User: The target is a gene transfer agent family protein from Alphaproteobacteria: MTHRVSKIWAGGEHDFALGLAELRALQKNCDAGPEVIMTRLRVGSWMVDDVIEVLRLGLIGAEMEPKEAGPLVTRTFEQYGAYALKLVAYEVITAALIVEADDPVGEPDGVEPMANRENGNSPESTVPGP

The starting design is a 72-residue minibinder: SDAADEMIEKLRKQLYRLLRENFRLYKRLERAAKNGDPEEAAALRDRLDELERISLYYNARWEYFRKRRKRR

Structure prediction before any mutation:
């Protein structure tokens, strides 16, 4: 589970992971490097296959059976449309290409950071909501 | 651990609510674009951007607590 990301998305609750084999397949199938695909997803110039193939190969890389992954993504795309899926695709490929160095999301520092601990405290109430 | 389980379920429910709202806003954006209403389309894109940022935050928190629970 080391390189996986877990997502709740229009297709359900699944893990995604793009390892080297999946990145090479993505590059071949979309005829573009993964960074180009990631950039297209960010700026809105993506192709349908950018979204579909990132999600499909992400599911396969997280060990979903290939014959299950394709139909799941296609069915979800047909039901909800590309815009509903593009954010998840962007997050999946970003996780594969860019290591997130930020850890403040909901983090207590391994223990409750309450009692005015050196790096935060606040432990008790660790569920922030916007 | 019970607190962690409660947090995970609370975050999960929040994420499903955000997913449904995101879908509704995308459908409104699609209609605004079709009707040629650029002011509404721009406002909806802004709302969608905000909703996407919020969804990223809650998903990261949901994933964080799930990983910590698994260590037990």
């Amino acid at each position: 589970m080391t390189h996986r990301v877990s997502k709740i998305w229009a297709g359900g609750e699944h893990d995604f992971a793009l390892g080297l084999a999946e990145l090479r397949a993505l590059q071949k199938n979309c005829d573009a490097g993964p960074e180009v695909i990631m950039t297209r997803l960010r700026v809105g110039s993506w192709m349908v296959d950018d979204v579909i193939e990132v999600l499909r190969l992400g599911l396969i890389g997280a060990e979903m059976e290939p014959k299950e992954a394709g139909p799941l993504v296609t069915r979800t795309f047909e039901q909800y449309g590309a815009y509903a899926l593009k954010l998840v695709a962007y997050e999946v490929i970003t996780a594969a290409l860019i290591v997130e160095a930020d850890d403040p999301v909901g983090e207590p520092d391994g223990v409750e950071p309450m009692a005015n601990r050196e790096n935060g405290n606040s432990p008790e109430s660790t569920v922030p909501g916007p | 651990s019970d607190a962690a389980d409660e947090m995970i379920e609370k975050l999960r429910k929040q994420l499903y609510r955000l997913l449904r709202e995101n879908f509704r806003l995308y459908k409104r954006l699609e209609r605004a674009a079709k009707n040629g209403d650029p002011e509404e389309a721009a406002a909806l894109r802004d709302r969608l951007d905000e909703l996407e940022r919020i969804s990223l935050y809650y998903n990261a928190r949901w994933e964080y607590f799930r990983k910590r629970r698994k260590r037990r």

Where do they meet?

Reply: The binder's two helices lie against the target's strand and loop from Val5 to Glu13, helical residues from Tyr80 to Glu91, and a loop around Gly106. All structures and outcomes here are computed, so real binding may differ.

User: The first trial changes binder tyrosine 26 to aspartate, replacing a ring that rests on target Tyr83. Is predicted binding tighter, looser or the same?

Reply: Much looser, and no reliable pose emerges. A short, charged side chain is probably a poor partner for that aromatic surface.

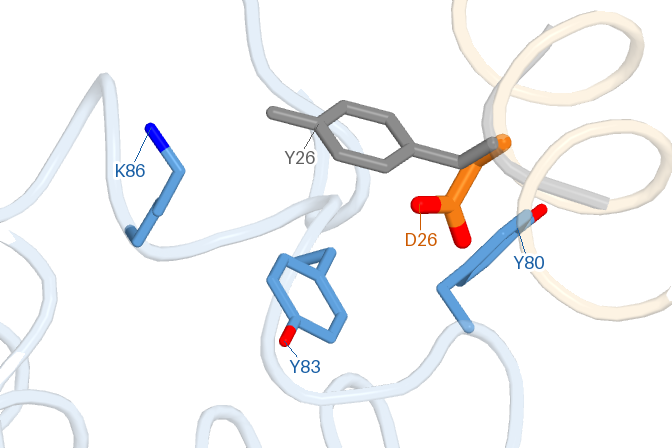
Tyrosine 26 to aspartate, overlaid on the earlier pose near Tyr80, Tyr83 and Lys86, with the old side chain gray, the new one orange and target residues blue. Here and below, any dashes link polar atoms that lie close in one sampled model; the description keeps to bonds found in a majority of the models.

User: Next come tyrosine 26 to isoleucine, asparagine 59 to aspartate and tryptophan 62 to tyrosine. Asn59 hydrogen-bonds to the target backbone at Ser6 and Ile8, while Trp62 covers target Ser6, Lys7 and Ile8. Is the target predicted to be held more firmly?

Reply: No, less firmly. Ile26 touches target Tyr83 and Ala84, and Tyr62 hydrogen-bonds to target Glu13. Asp59 loses the backbone bonds and sits near target Glu91. Repulsion between those acids may contribute, as may the lost strand contacts.

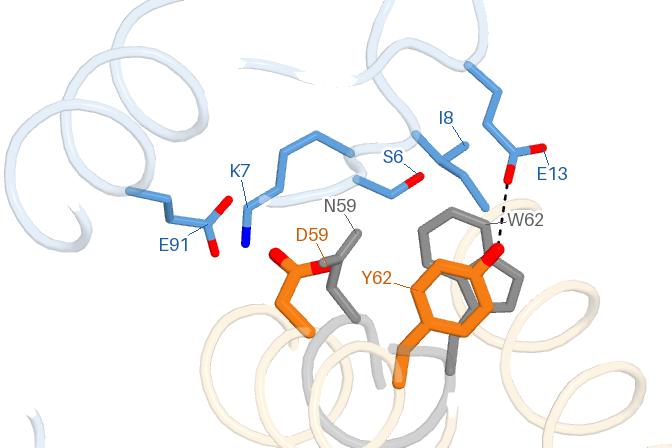
Tryptophan 62 to tyrosine and asparagine 59 to aspartate, with target Ser6, Lys7, Ile8, Glu13 and Glu91.

User: Does tyrosine 26 to isoleucine alone, at that Tyr83 contact, help or harm predicted binding?

Reply: It helps, making this the incumbent, or best design so far. Ile26 meets both target Tyr83 and Ala84, and the binder shifts so that its Tyr57 reaches target Pro108 and Pro113. A compact hydrophobic branch seems to fit better, which points to the other two mutations for the previous setback.

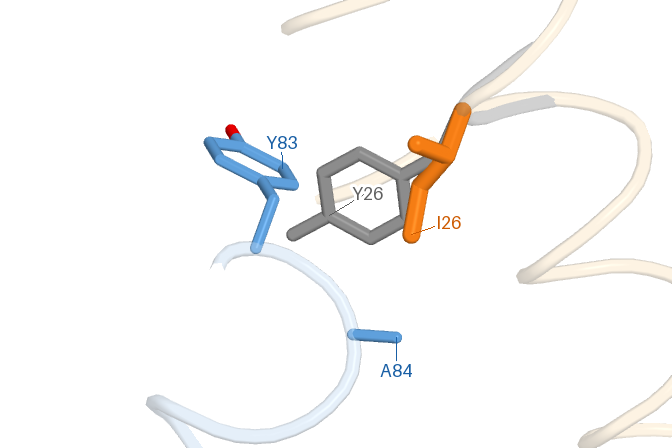
Tyrosine 26 to isoleucine, with target Tyr83 and Ala84.

User: What is the predicted verdict on tryptophan 62 to phenylalanine, where the ring spans target Ser6 to Ile8?

Reply: Much looser. Phe62 keeps only Ser6, and binder Asn59 loses its bond to that residue's backbone. The smaller ring probably covers too little of the strand.

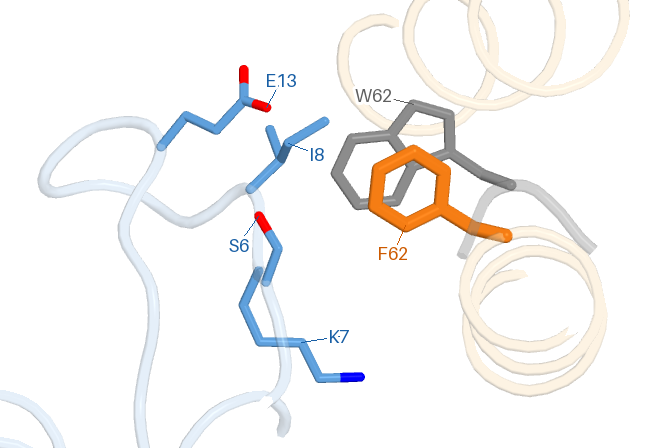
Tryptophan 62 to phenylalanine, with target Ser6, Lys7, Ile8 and Glu13.

User: Binder Tyr58 only grazes target Pro123. I'm curious whether tyrosine 58 to lysine gives a firmer predicted hold.

Reply: No, about as firm, so it is not kept. Lys58 finds no lasting partner, and the old contact apparently matters little.

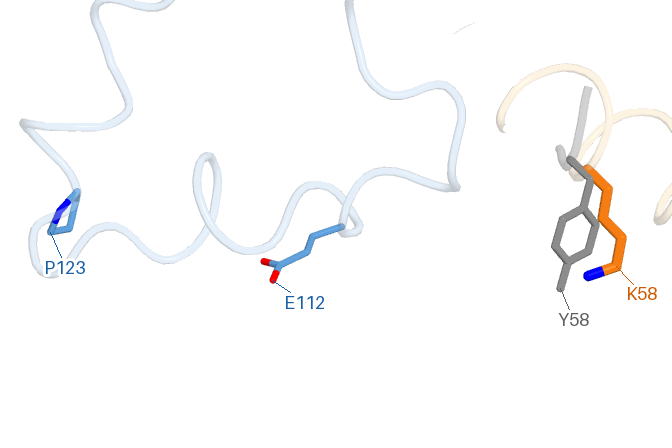
Tyrosine 58 to lysine, with target Glu112 and Pro123.

User: Binder Arg12 lies against target Ile8 and forms a salt bridge with Glu13. Is arginine 12 to tyrosine expected to help or harm?

Reply: It harms greatly, leaving no dependable pose. Tyrosine cannot replace the positive charge, which suggests that the bridge helps locate the first helix.

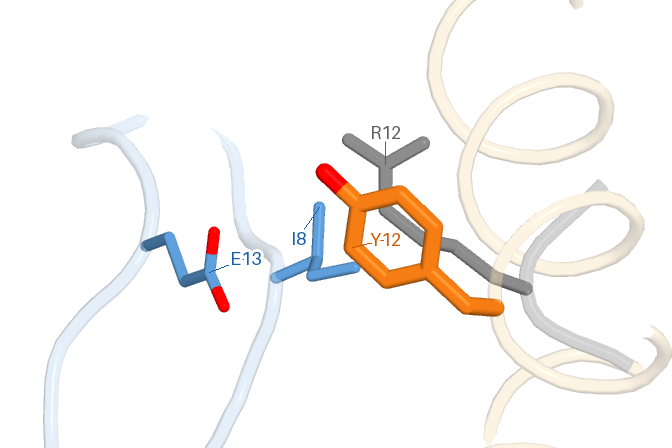
Arginine 12 to tyrosine, with target Ile8 and Glu13.

User: Now take phenylalanine 23 to leucine, isoleucine 54 to glutamine and leucine 56 to isoleucine. On the target, Phe23 touches Tyr80, Ile54 touches Pro113 and Ala115, and Leu56 touches Glu91. Tighter or looser in the prediction?

Reply: Tighter, and all three join the incumbent. Leu23 reaches target Ala10 as well as Tyr80, Ile56 moves to target Leu87, and Gln54 has no persistent contact. Binder Trp62 also gains target Glu13. Better hydrophobic fit is plausible, but no single mutation can be credited.

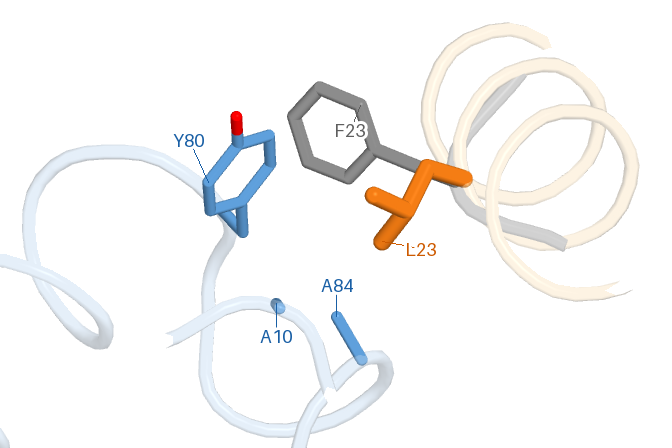
Phenylalanine 23 to leucine, with target Ala10, Tyr80 and Ala84.

User: Consider tryptophan 62 to phenylalanine, tyrosine 64 to alanine and phenylalanine 65 to tryptophan. Of these, only Trp62 has stable contacts, with target Ser6 to Ile8 and Glu13. Is the modelled hold firmer?

Reply: No, far less firm. Phe62 merely brushes the strand, Ala64 has no steady partner, and Trp65 skims target Gly106. Given the earlier single mutation, losing Trp62 is the likeliest cause.

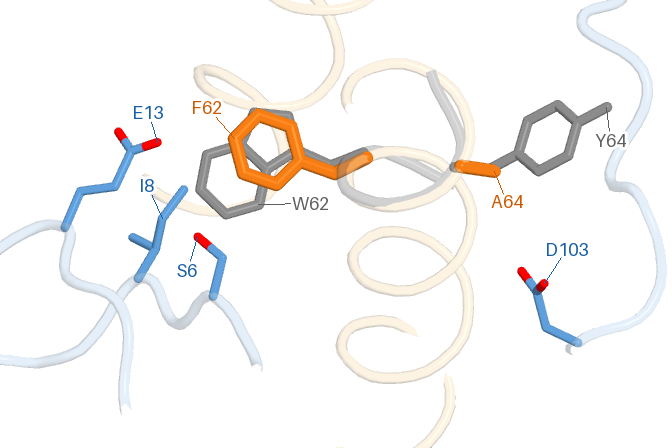
Tryptophan 62 to phenylalanine and tyrosine 64 to alanine, with target Ser6, Ile8, Glu13 and Asp103.

User: What about tyrosine 58 to valine, arginine 66 to lysine and arginine 68 to leucine? Only Arg66 engages the target, through a hydrogen bond to Ser6. Do they help or harm predicted binding?

Reply: They help, and the incumbent takes all three. Lys66 keeps that bond, while Val58 and Leu68 make no regular contact. Binder Leu48 settles on target Tyr83 as the pose shifts, but the mutated residues' own contacts don't explain the gain.

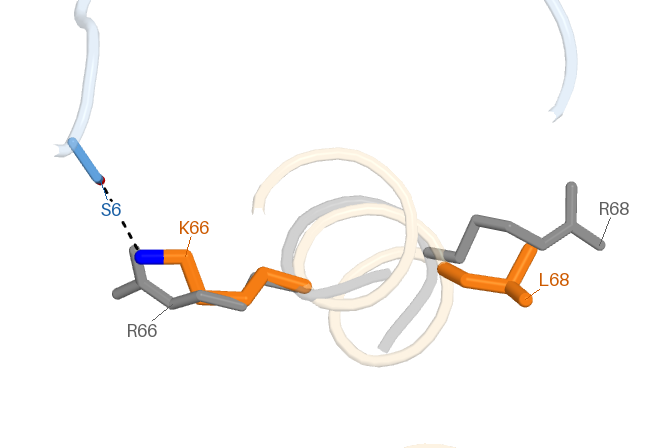
Arginine 66 to lysine and arginine 68 to leucine, with target Ser6.

User: Give a predicted verdict on leucine 15 to methionine, tyrosine 16 to isoleucine and leucine 19 to valine. Leu15 and Tyr16 rest on target Ile8, and Leu19 on target Trp9 and Ala10.

Reply: Looser. Met15 and Ile16 still meet Ile8, while Val19 trades Ala10 for Ile8. Isoleucine and valine branch close to the backbone and favor helices less than leucine does, which may matter, though the cause isn't isolated.

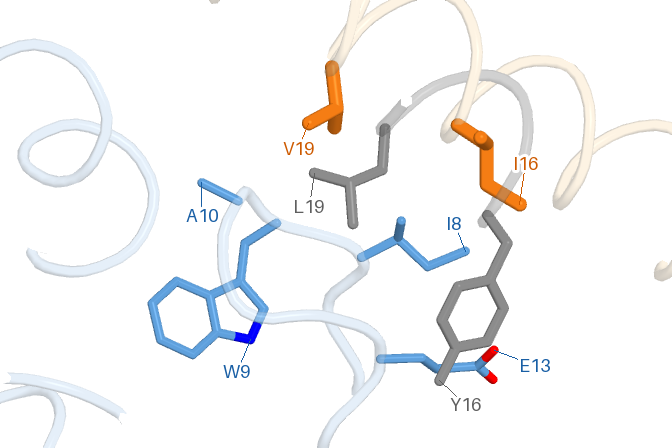
Leucine 19 to valine and tyrosine 16 to isoleucine, with target Ile8, Trp9, Ala10 and Glu13.

User: Do lysine 10 to arginine, tyrosine 16 to arginine and aspartate 46 to arginine hold the target more firmly in the prediction? Only Tyr16 has a steady contact, with target Ile8.

Reply: No, about as firmly, and the incumbent stands. Arg16 retains Ile8 and adds a salt bridge to target Glu13, while the other two stay out of the interface. Binder Arg12 already pairs with Glu13, so a second charge may add little.

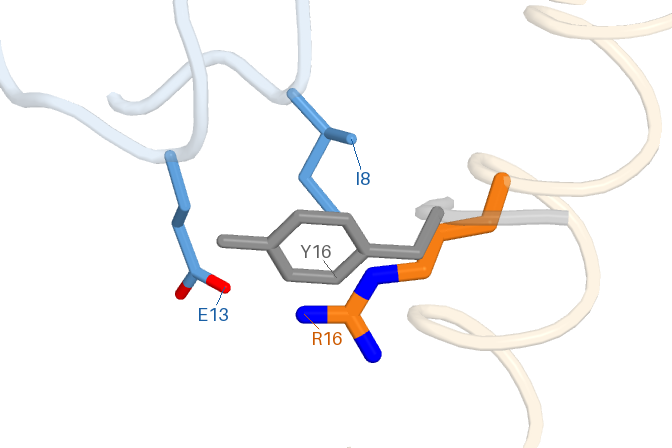
Tyrosine 16 to arginine, with target Ile8 and Glu13.

User: Tell me plainly whether leucine 15 to valine, leucine 23 to isoleucine and arginine 53 to isoleucine should help or harm. Leu15 meets target Ile8, Leu23 meets target Tyr80, and Arg53 has no fixed partner.

Reply: They are predicted to harm considerably. Val15 and Ile23 keep the same partners and Ile53 gains none, but binder Leu48 leaves target Tyr83. The contacts explain little, though these branched residues may strain the helices.

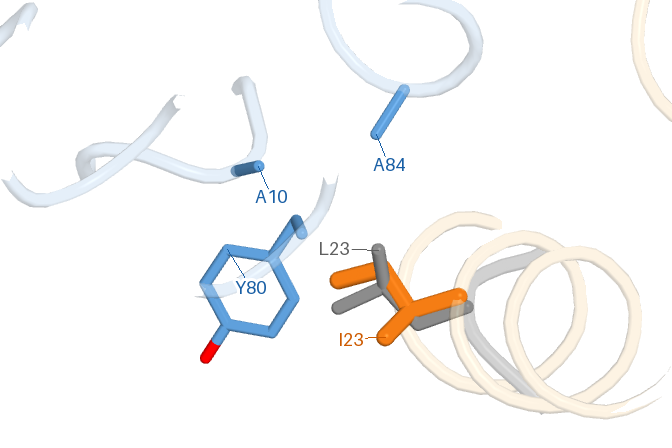
Leucine 23 to isoleucine, with target Ala10, Tyr80 and Ala84.

User: Then there are leucine 19 to valine, glutamate 52 to arginine and asparagine 59 to tyrosine. On the target, Leu19 touches Trp9 and Ala10, Glu52 bridges to Lys86 and touches Leu87, and Asn59 bonds to the Ser6 backbone. What is the predicted verdict?

Reply: Much looser, with no trustworthy pose. Arg52 could repel target Lys86, Tyr59 could crowd the strand, and Val19 has less reach. Any of these might contribute.

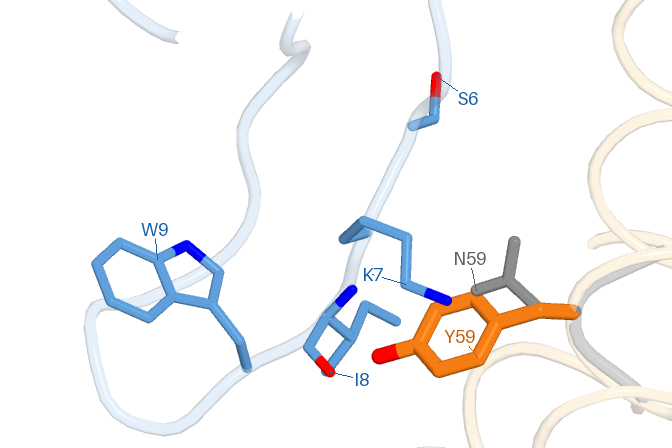
Asparagine 59 to tyrosine, overlaid on the earlier pose near target Ser6, Lys7, Ile8 and Trp9.

User: In this incumbent, Trp62 covers target Ser6 to Ile8 and Glu13. Does tryptophan 62 to phenylalanine alone firm up predicted binding?

Reply: No, it is less firm. Phe62 only skims Ser6 and Glu13, and binder Leu48 loses target Tyr83. Again, the broad double ring seems to matter.

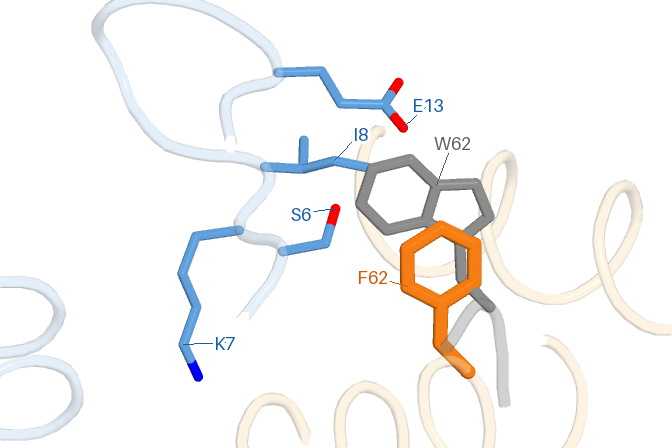
Tryptophan 62 to phenylalanine, with target Ser6, Lys7, Ile8 and Glu13.

User: Is tyrosine 16 to arginine by itself, replacing the ring on target Ile8, expected to help or harm?

Reply: Neither, really, so Tyr16 stays. Arg16 bridges to target Glu13 but lets go of Ile8. With or without that packing, the extra bridge brings no evident advantage.

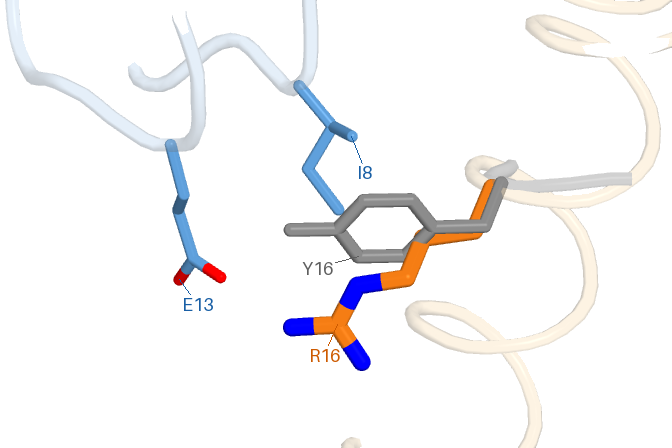
Tyrosine 16 to arginine, with target Ile8 and Glu13.

User: How about glutamate 52 to histidine, tyrosine 57 to lysine and tyrosine 64 to glutamate? On the target, Glu52 meets Lys86 and Leu87, Tyr57 meets Pro108, and Tyr64 now meets Gly106 and Glu107. Tighter, looser or the same, as modelled?

Reply: About the same, and none is adopted. His52 keeps Leu87 without the salt bridge, and Lys57 and Glu64 lose their hold on the loop. Those contacts appear dispensable, at least in this combination.

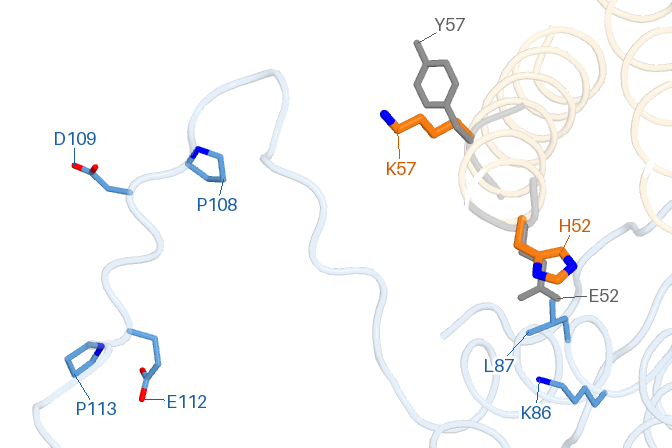
Tyrosine 57 to lysine and glutamate 52 to histidine, with target Lys86, Leu87 and Pro108.

User: Binder Lys13 has no consistent target contact. Would lysine 13 to alanine give a firmer predicted hold?

Reply: No, just as firm, so the incumbent remains. Ala13 makes no contact either, as fits a position outside the interface.

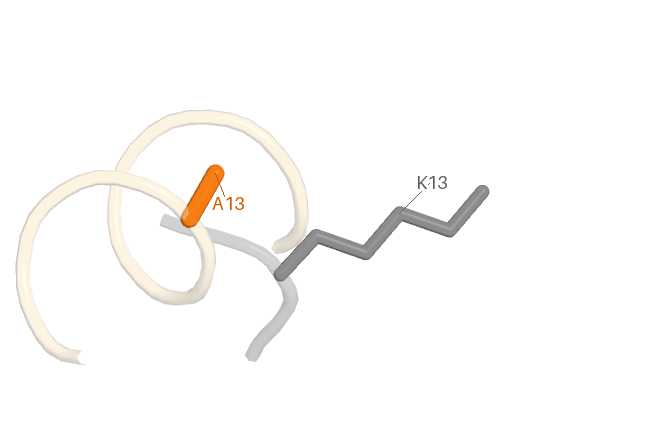
Lysine 13 to alanine, with no target residue close enough to draw.

User: Binder Ala60 also lacks a steady partner. Does alanine 60 to glycine help or harm in the prediction?

Reply: Neither, really, and it is not kept. Gly60 just grazes target Val105. Glycine often weakens helices, but no clear cost appears here.

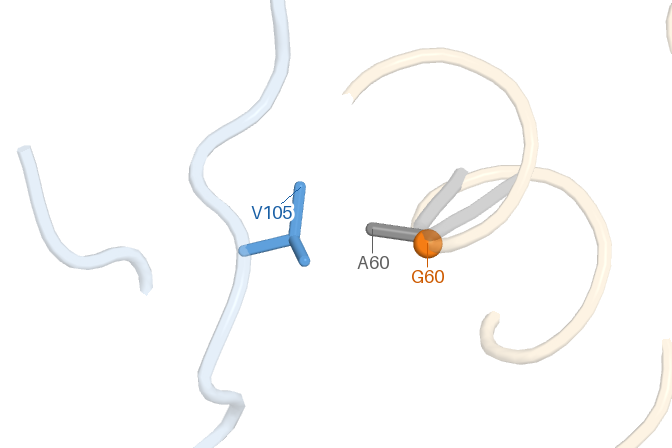
Alanine 60 to glycine, with target Val105.

User: Which design comes out best, and what does this target want?

Reply: The best is the incumbent from the ninth trial: SDAADEMIEKLRKQLYRLLRENLRLIKRLERAAKNGDPEEAAALRDRLDELERQSIYVNARWEYFKKLRKRR

It carries Leu23, Ile26, Gln54, Ile56, Val58, Lys66 and Leu68, and is predicted to bind far better than the start, with a confidently modelled interface.

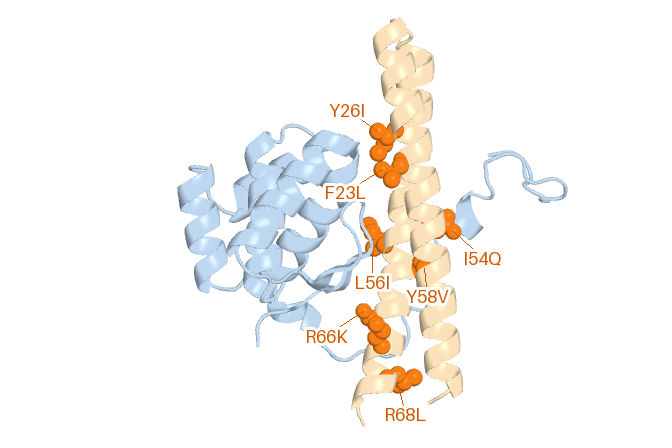
The final complex, with the target pale blue, the binder pale orange and side chains that differ from the start as orange spheres.

At the target's strand, the predictions favor a broad tryptophan at binder position 62 and a positive arginine at 12 facing target Glu13. They also support keeping the small, neutral Asn59 bonded to the target backbone, with Glu63 and Lys66 bonding to target Ser6.

On the hydrophobic surfaces, they favor isoleucine at binder position 26 against target Tyr83 and Ala84. The best design also uses leucines at 15, 19 and 23 against target Ile8, Trp9, Ala10 and Tyr80. Binder positions 13, 16 and 60 tolerate the changes tried.

The predictions argue against aspartate at 26, tyrosine at 12 and phenylalanine at 62. With less certainty, because the mutations come in groups, they also discourage replacing Asn59, placing arginine opposite target Lys86, or swapping those leucines for valine or isoleucine.